User: The target is a MarR family DNA-binding transcriptional regulator from Bradyrhizobium.

Target sequence: MPETAARDDVKGQELQLGLHGQRLGFRVRRLHHLLSQRVVEAFAPYGLRPGSLTMMVLISANPGYSQVELSRIGNLDKSAIVTIVDDLETRGLAIRGRSSSDRRRNSLFLTAQGEKLMKEMHQLAMATEQPLRDGLSPEEFDQLFELLEKARALVATAS

Starting 65-residue minibinder: MSKAQEELEAKVDRVLKANGADTPEISRRFMGYMKRIVKNASDSAISNLPDDQVDVLYQEWKADQ

Structure prediction before any mutation:
Amino acid sequence: MPETAARDDVKGQELQLGLHGQRLGFRVRRLHHLLSQRVVEAFAPYGLRPGSLTMMVLISANPGYSQVELSRIGNLDKSAIVTIVDDLETRGLAIRGRSSSDRRRNSLFLTAQGEKLMKEMHQLAMATEQPLRDGLSPEEFDQLFELLEKARALVATAS
Amino acid sequence: MSKAQEELEAKVDRVLKANGADTPEISRRFMGYMKRIVKNASDSAISNLPDDQVDVLYQEWKADQ
């Protein structure tokens, strides 16, 4: 690991990353894992399936779209979506408009209860990032945001 | 009538006009269909429903008539 690598604030043993410490992708994966753990803990009381917030966000942003359409646009696993949407409908968080006998083709909408829960869970997800907002200056946070998007775009277009 | 319901009616009217189908009978029947489709949807969902998706629903509905 480079001697200039930032030390984490975990007391006790410092993990030596070896050659992986030079890899940006490995560092991104470590941050993602830490943030994901905080989100899992924040969402545990709701008892929803993994991906439920994402599905509610997509339905809210794209009302009237079917499961088939949302799966294609979002590049999502079709079998997982069926289970998630069925659960959301059972809980009264989403509805299927009856435009087709094939439930996967029916138009999806959030209910008012679904909109409220989606917004609440979104705020909890945002709150899990508070250590970053507290530990970085506003300028550092904005730059991190912009650089992550730039990096994603560069890799996505690099063929 | 709520703002979301007024917006739904406007979307239906625009889609029917664009299809040359804005007769009183078709308007009444398709409006009733759309109100059933969005029953229990949030006001936000209705307000944000794109005209393109209303058109998809119209074409499907028309084919079933």

How does the binder sit?

Advisor: Binder residues Ile37, Val38, Ala41, Ala45 and Leu49 gather around the target's Phe109, on a strand. Binder Ser42 pairs backbone to backbone with target Leu110 and hydrogen-bonds to Glu115, while binder Asn48 and Gln53 meet the target's Pro63 to Tyr65 loop. All structures and binding effects here are computed, not measured, and may be mistaken.

User: With this as the baseline, the first variant changes binder Tyr33 to Met, Ser42 to Asn and Ala45 to Asp. Tyr33 grazes target Arg98 and Ser99, Ser42 holds Leu110 and Glu115, and Ala45 rests on Phe109. What is the expected effect?

Advisor: Binding is expected to diminish greatly, with no reliable pose. Asp45 may put an unwelcome charge beside the Phe109 ring.

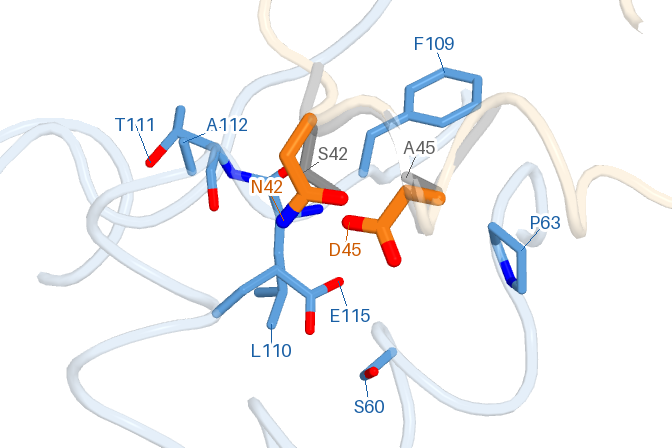
Ala45 to Asp and Ser42 to Asn, overlaid on the baseline pose near Phe109 and Glu115, with old side chains gray, new ones orange and target residues blue. Only one of the repeated predictions is pictured each time, with dashes for its possible hydrogen bonds; the description keeps to bonds found in a majority of the models.

User: Next are Ser42 to Glu, Asn48 to Leu and Leu57 to Asn. Asn48 lies against target Pro63, and Leu57 brushes Ser99 and Ser107. Is binding raised, lowered or preserved?

Advisor: It is predicted to be sharply lowered, and the binder finds no clear placement. Glu42 could repel target Glu115, the serine's hydrogen-bond partner.

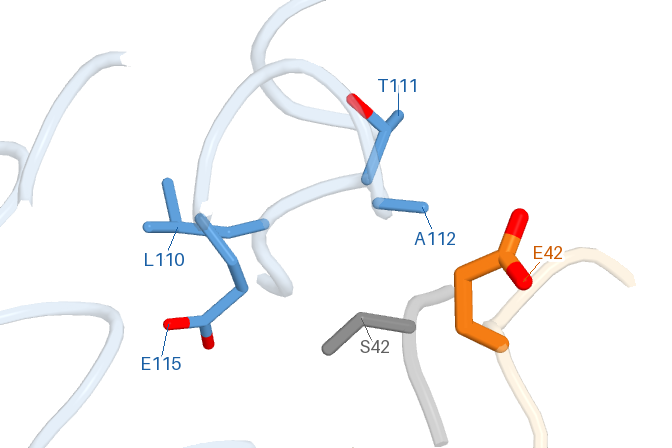
Ser42 to Glu beside target Leu110 and Glu115.

User: Would Ala41 to Phe, Ser42 to Met and Ala45 to Tyr strengthen the grip? Both alanines touch target Phe109.

Advisor: No, the modelled grip is far weaker, with no dependable pose. Three bulky side chains may crowd a close approach to the strand.

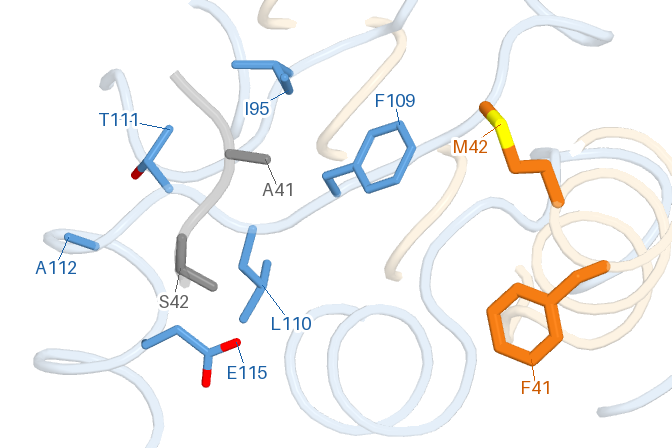
Ala41 to Phe and Ser42 to Met, overlaid near target Phe109 and Glu115.

User: Take Ala41 to Ser, Ala45 to Leu and Gln53 to Glu. Gln53 hydrogen-bonds to the backbone of target Gly64 and leans on Tyr65. Is the binder less effective?

Advisor: Yes, it is predicted to be much less effective, its position uncertain. Glu53 would bring negative charge near target Glu69, though either alanine change could also matter.

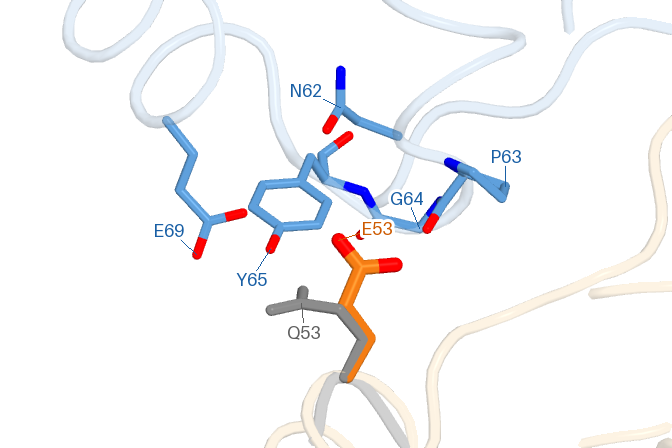
Gln53 to Glu, overlaid near target Gly64, Tyr65 and Glu69.

User: Which way does binding move with Arg36 to Lys, Ser44 to Asp and Ala45 to Val? Arg36 has no lasting target contact, Ser44 skims Glu115, and Ala45 meets Phe109.

Advisor: Steeply downward in the prediction, without a trustworthy pose. Asp44 may repel Glu115, and branched valine suits a helix less well than alanine.

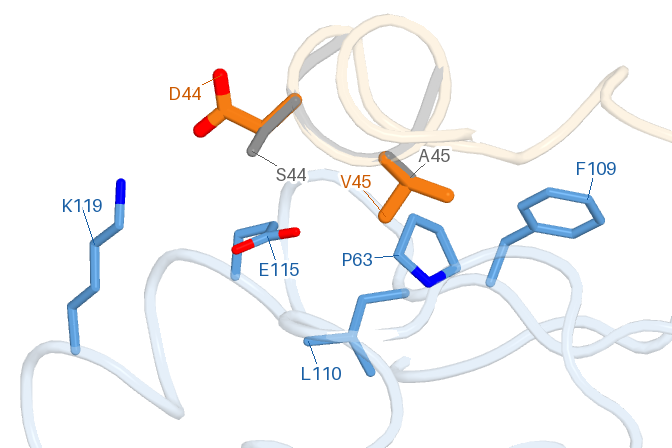
Ala45 to Val and Ser44 to Asp, overlaid near target Phe109 and Glu115.

User: What should I expect from Tyr33 to Glu, Ala41 to Tyr and Leu57 to Trp? Ala41 sits on target Phe109, while the other two lightly touch Ser99.

Advisor: Expect much diminished binding, with no convincing arrangement. A large ring may not fit at position 41 or 57.

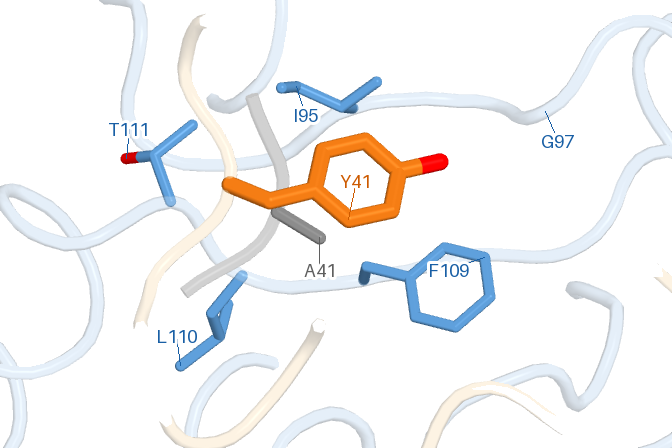
Ala41 to Tyr near target Ile95 and Phe109.

User: Say how binding responds to Ile37 to Leu, Ala45 to Gly and Glu60 to Asp. Ile37 covers target Gly97, Arg98, Ser99 and Phe109, and binder Glu60 just reaches Ser99.

Advisor: It is predicted to fall heavily, leaving the pose unresolved. Glycine removes the methyl group facing Phe109 and may loosen its helix, while leucine's different branching could disturb the fit.

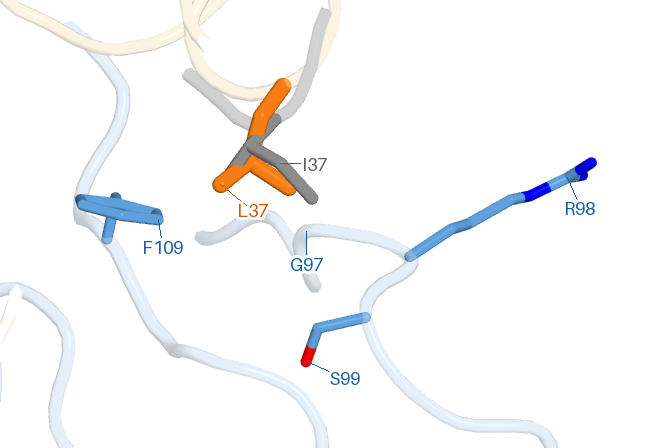
Ile37 to Leu, overlaid near target Gly97, Arg98, Ser99 and Phe109.

User: Would Ala41 to Leu, Ala45 to Val and Pro50 to Ser tighten the hold? The alanines flank target Phe109, and Pro50 grazes Pro63.

Advisor: No, the computed hold is far weaker, and no pose is credible. Extra hydrophobic bulk helps only where it fits, and here it may not.

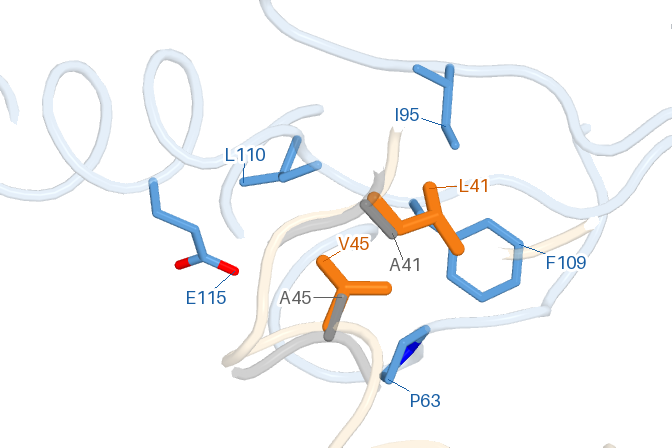
Ala45 to Val and Ala41 to Leu, overlaid around target Phe109.

User: Do Ile37 to Met, Asn40 to Thr and Pro50 to Gly make it less effective? Ile37 spans the target strands, and Asn40 brushes Ile95 and Leu110 through Ala112.

Advisor: Yes, it is predicted to be less effective. Met37 keeps Gly97, Ser99 and Phe109 but loses Arg98, Thr40 only skims Ile95 and Thr111, and Gly50 leaves Pro63. Thinner contact and a floppier loop may both contribute.

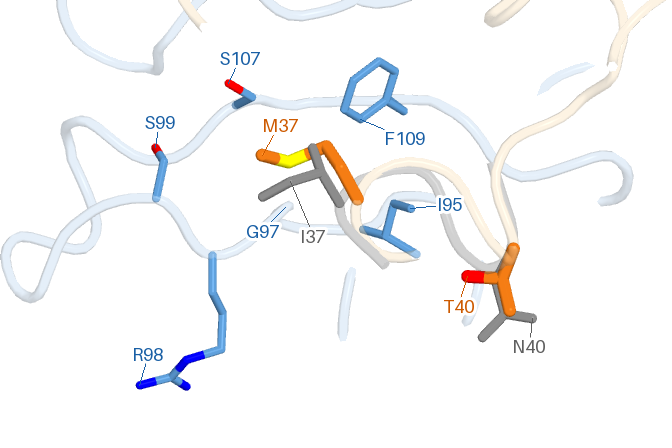
Ile37 to Met and Asn40 to Thr near target Ile95, Arg98 and Phe109.

User: Where does binding go with Val38 to Trp, Ala45 to Val and Leu57 to Gln? The first two contact target Phe109, and Leu57 lightly meets Ser99 and Ser107.

Advisor: Far downward, as modelled, with no settled placement. Tryptophan could overfill the cluster, but Val45 also recurs from other poorly predicted variants.

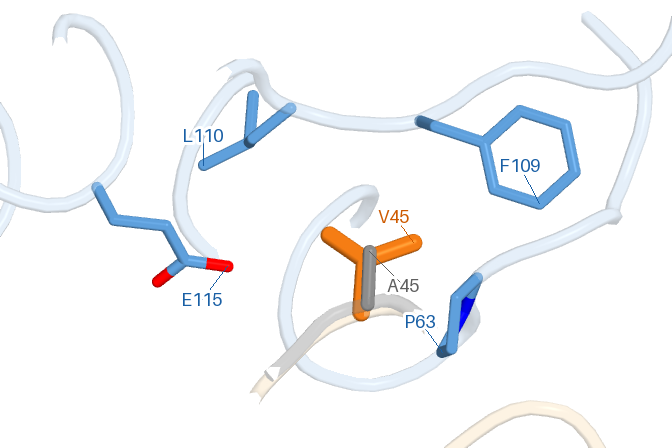
Ala45 to Val, overlaid near target Pro63 and Phe109.

User: What is the likely effect of Ala41 to Leu, Ala45 to Lys and Glu60 to Gln? Again the alanines border target Phe109, and Glu60 skims Ser99.

Advisor: Binding is expected to drop greatly, and the pose is unreliable. Leu41 may be too large, or Lys45 may bury a charge.

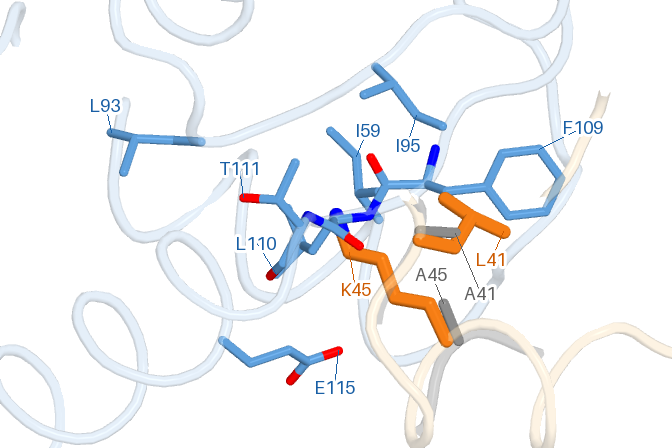
Ala45 to Lys and Ala41 to Leu, overlaid near target Ile95 and Phe109.

User: Do Ser44 to Asp, Pro50 to Thr and Gln53 to Asn raise, lower or preserve binding? The originals sit by target Glu115, Pro63 and Gly64, respectively.

Advisor: They lower predicted binding severely, with no firm pose. Asp44 again would face an acid, and the shorter Asn53 may not reach Gly64.

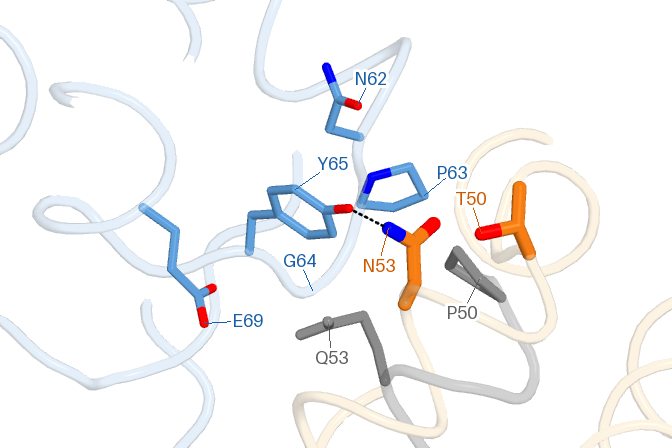
Gln53 to Asn and Pro50 to Thr near target Pro63, Gly64 and Tyr65.

User: Would Glu9 to Gln, Lys39 to Asp and Asn40 to Gly strengthen the grip? Glu9 makes no steady target contact, and the other two graze Ile95.

Advisor: Yes, the predicted grip strengthens, and this becomes the baseline. Gln9 stays clear of the target, while Asp39 and Gly40 still only graze it, so contacts don't explain the gain. Glycine might ease the turn leading to Ser42.

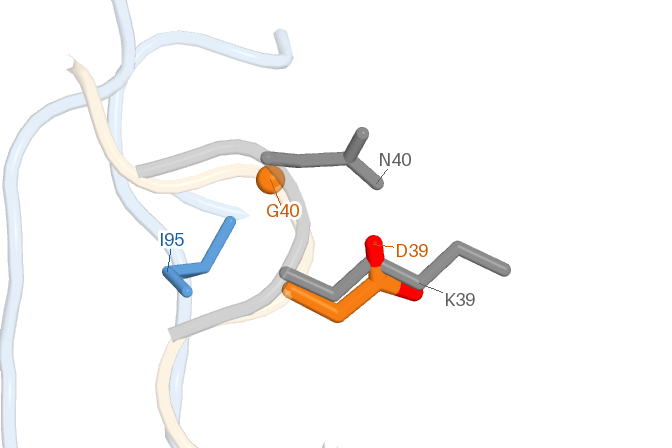
Asn40 to Gly and Lys39 to Asp beside target Ile95.

User: Is that baseline less effective with Ile37 to Ala, Ser42 to Gly and Leu57 to Met? Ile37 covers target Gly97 through Ser99 and Phe109, Ser42 holds Leu110 and Glu115, and Leu57 brushes Ser99 and Ser107.

Advisor: Yes, far less effective by prediction. Ala37 makes only glancing contact, Gly42 keeps just the backbone bond to Leu110, and Met57 skims Ser107. Binder Ser44 picks up a hydrogen bond to Glu115 and Gln53 settles against Gly64, but these apparently cannot replace the lost side chains.

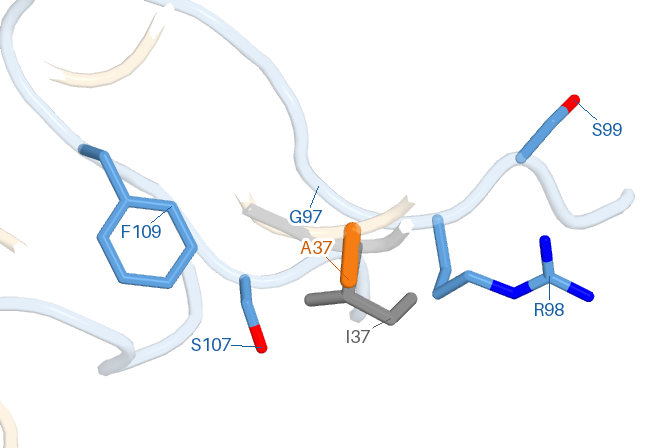
Ile37 to Ala near target Gly97, Arg98, Ser99 and Phe109.

User: Which direction does binding take with Ser44 to Leu, Leu49 to Ile and Gln53 to Lys? Ser44 skims target Glu115, Leu49 touches Phe109, and Gln53 meets Gly64 and Tyr65.

Advisor: Upward in the prediction, so all three join the baseline. Leu44 rests against Glu115, Ile49 keeps Phe109, and Ser42 adds contact with Ala112. Lys53 gives up the hydrogen bond and Tyr65, but lies on Gly64 and forms a salt bridge with Glu69. Charge pairing and fuller packing plausibly share the credit.

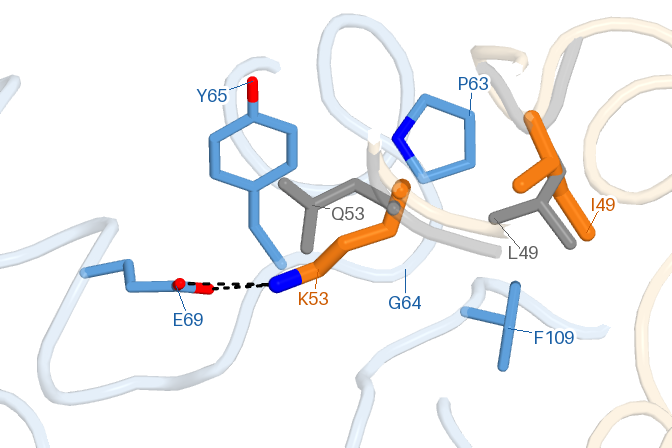
Gln53 to Lys and Leu49 to Ile near target Gly64, Glu69 and Phe109.

User: What is expected from Val38 to Leu, Ala41 to Gln and Ala45 to Tyr? All three originals touch target Phe109.

Advisor: Binding is expected to weaken greatly, with no clear pose. Enlarging all three together probably leaves too little room for the ring.

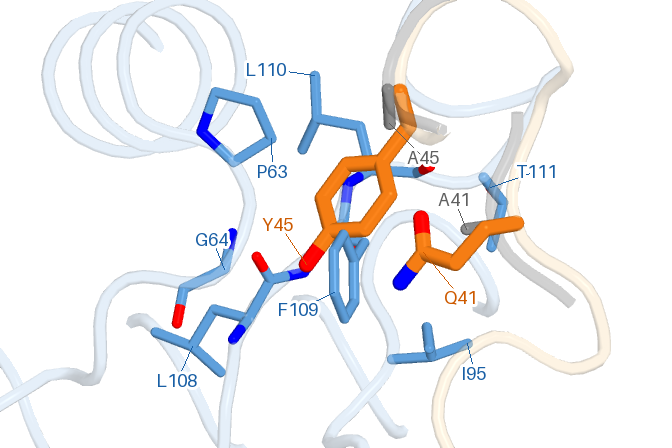
Ala45 to Tyr and Ala41 to Gln, overlaid around target Phe109.

User: Say what Ile26 to Thr, Tyr33 to Glu and Ser47 to Glu do to binding. Only Tyr33 reaches the target, lightly, at Arg98 and Ser99.

Advisor: They roughly preserve predicted binding, and the baseline stays. Thr26 and Glu47 make no lasting contact, and Glu33 grazes Arg98. Binder Arg36 gains a hydrogen bond to Arg98's backbone as Ile37 loses touch with that residue, perhaps an even trade. This suggests Glu33 was not the main trouble when paired earlier with Tyr41 and Trp57.

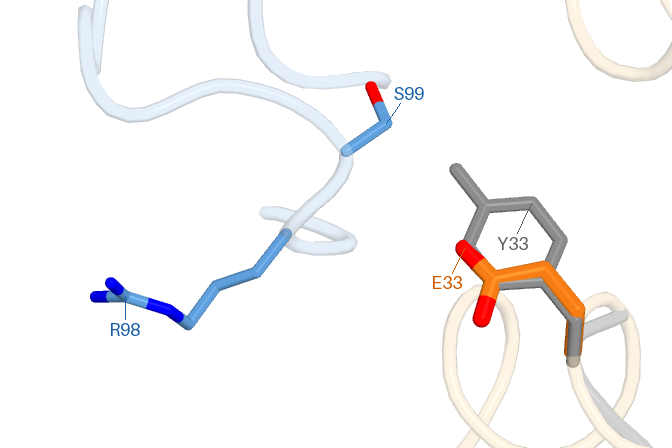
Tyr33 to Glu beside target Arg98 and Ser99.

User: Would Ile37 to Val, Ala45 to Gln and Lys53 to Arg improve the grip? Ile37 spans target Gly97 through Ser99 and Phe109, Ala45 touches Phe109, and Lys53 pairs with Glu69.

Advisor: No, modelled binding stays about level, so the baseline stands. Val37 keeps only Ser99 and Phe109. Gln45 lies against Pro63, Phe109 and Leu110, hydrogen-bonding to Glu115 and the backbones of target Ser60 and Leu110. Arg53 retains the salt bridge and adds Tyr65, and binder Tyr33 bonds to Ser99's backbone. Gains may offset losses, and position 45 can evidently take a longer side chain, perhaps when its polar end finds partners.

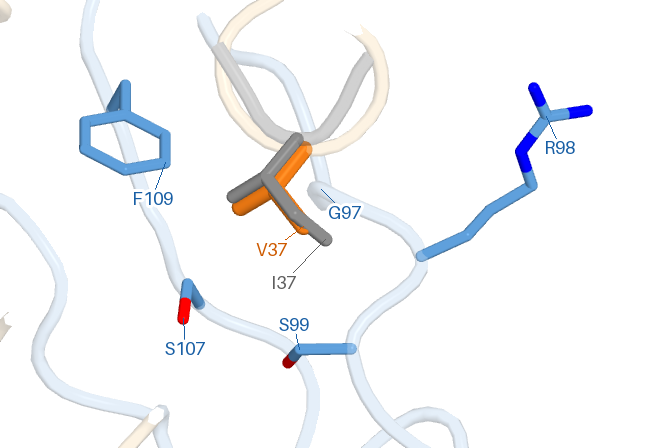
Ile37 to Val near target Gly97, Ser99 and Phe109.

User: Which design is best overall?

Advisor: The baseline carrying Glu9 to Gln, Lys39 to Asp, Asn40 to Gly, Ser44 to Leu, Leu49 to Ile and Gln53 to Lys. It is predicted to bind far better than the start, with a confidently modelled interface.

Final sequence: MSKAQEELQAKVDRVLKANGADTPEISRRFMGYMKRIVDGASDLAISNIPDDKVDVLYQEWKADQ

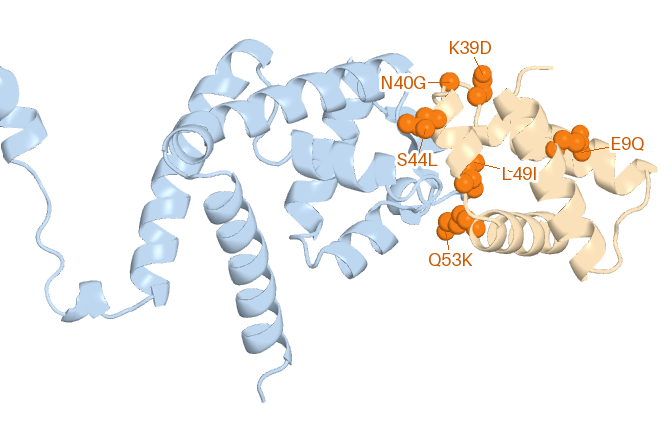
The final complex, with the target pale blue, the binder pale orange and changed side chains as orange spheres.

User: What does this target want from a binder?

Advisor: The predictions favor a snug nonpolar pocket for target Phe109, made from binder Ile37, Val38, Ala41, Ala45 and Ile49. Position 41 appears to need alanine, while 45 also tolerates glutamine in one combination. Ser42 seems worth keeping for its bonds to target Leu110 and Glu115. At the edges, the predictions favor leucine at 44 against Glu115, a long positive side chain at 53 for Glu69, and Asp39 with Gly40 in the loop.

They disfavor added bulk at 38 and 41, cutting 37 back to alanine, replacing Ser42 or Leu57, and acids at 42, 44, 45 or 53, near the target's glutamates. Because every variant combines changes, each of these preferences remains an inference.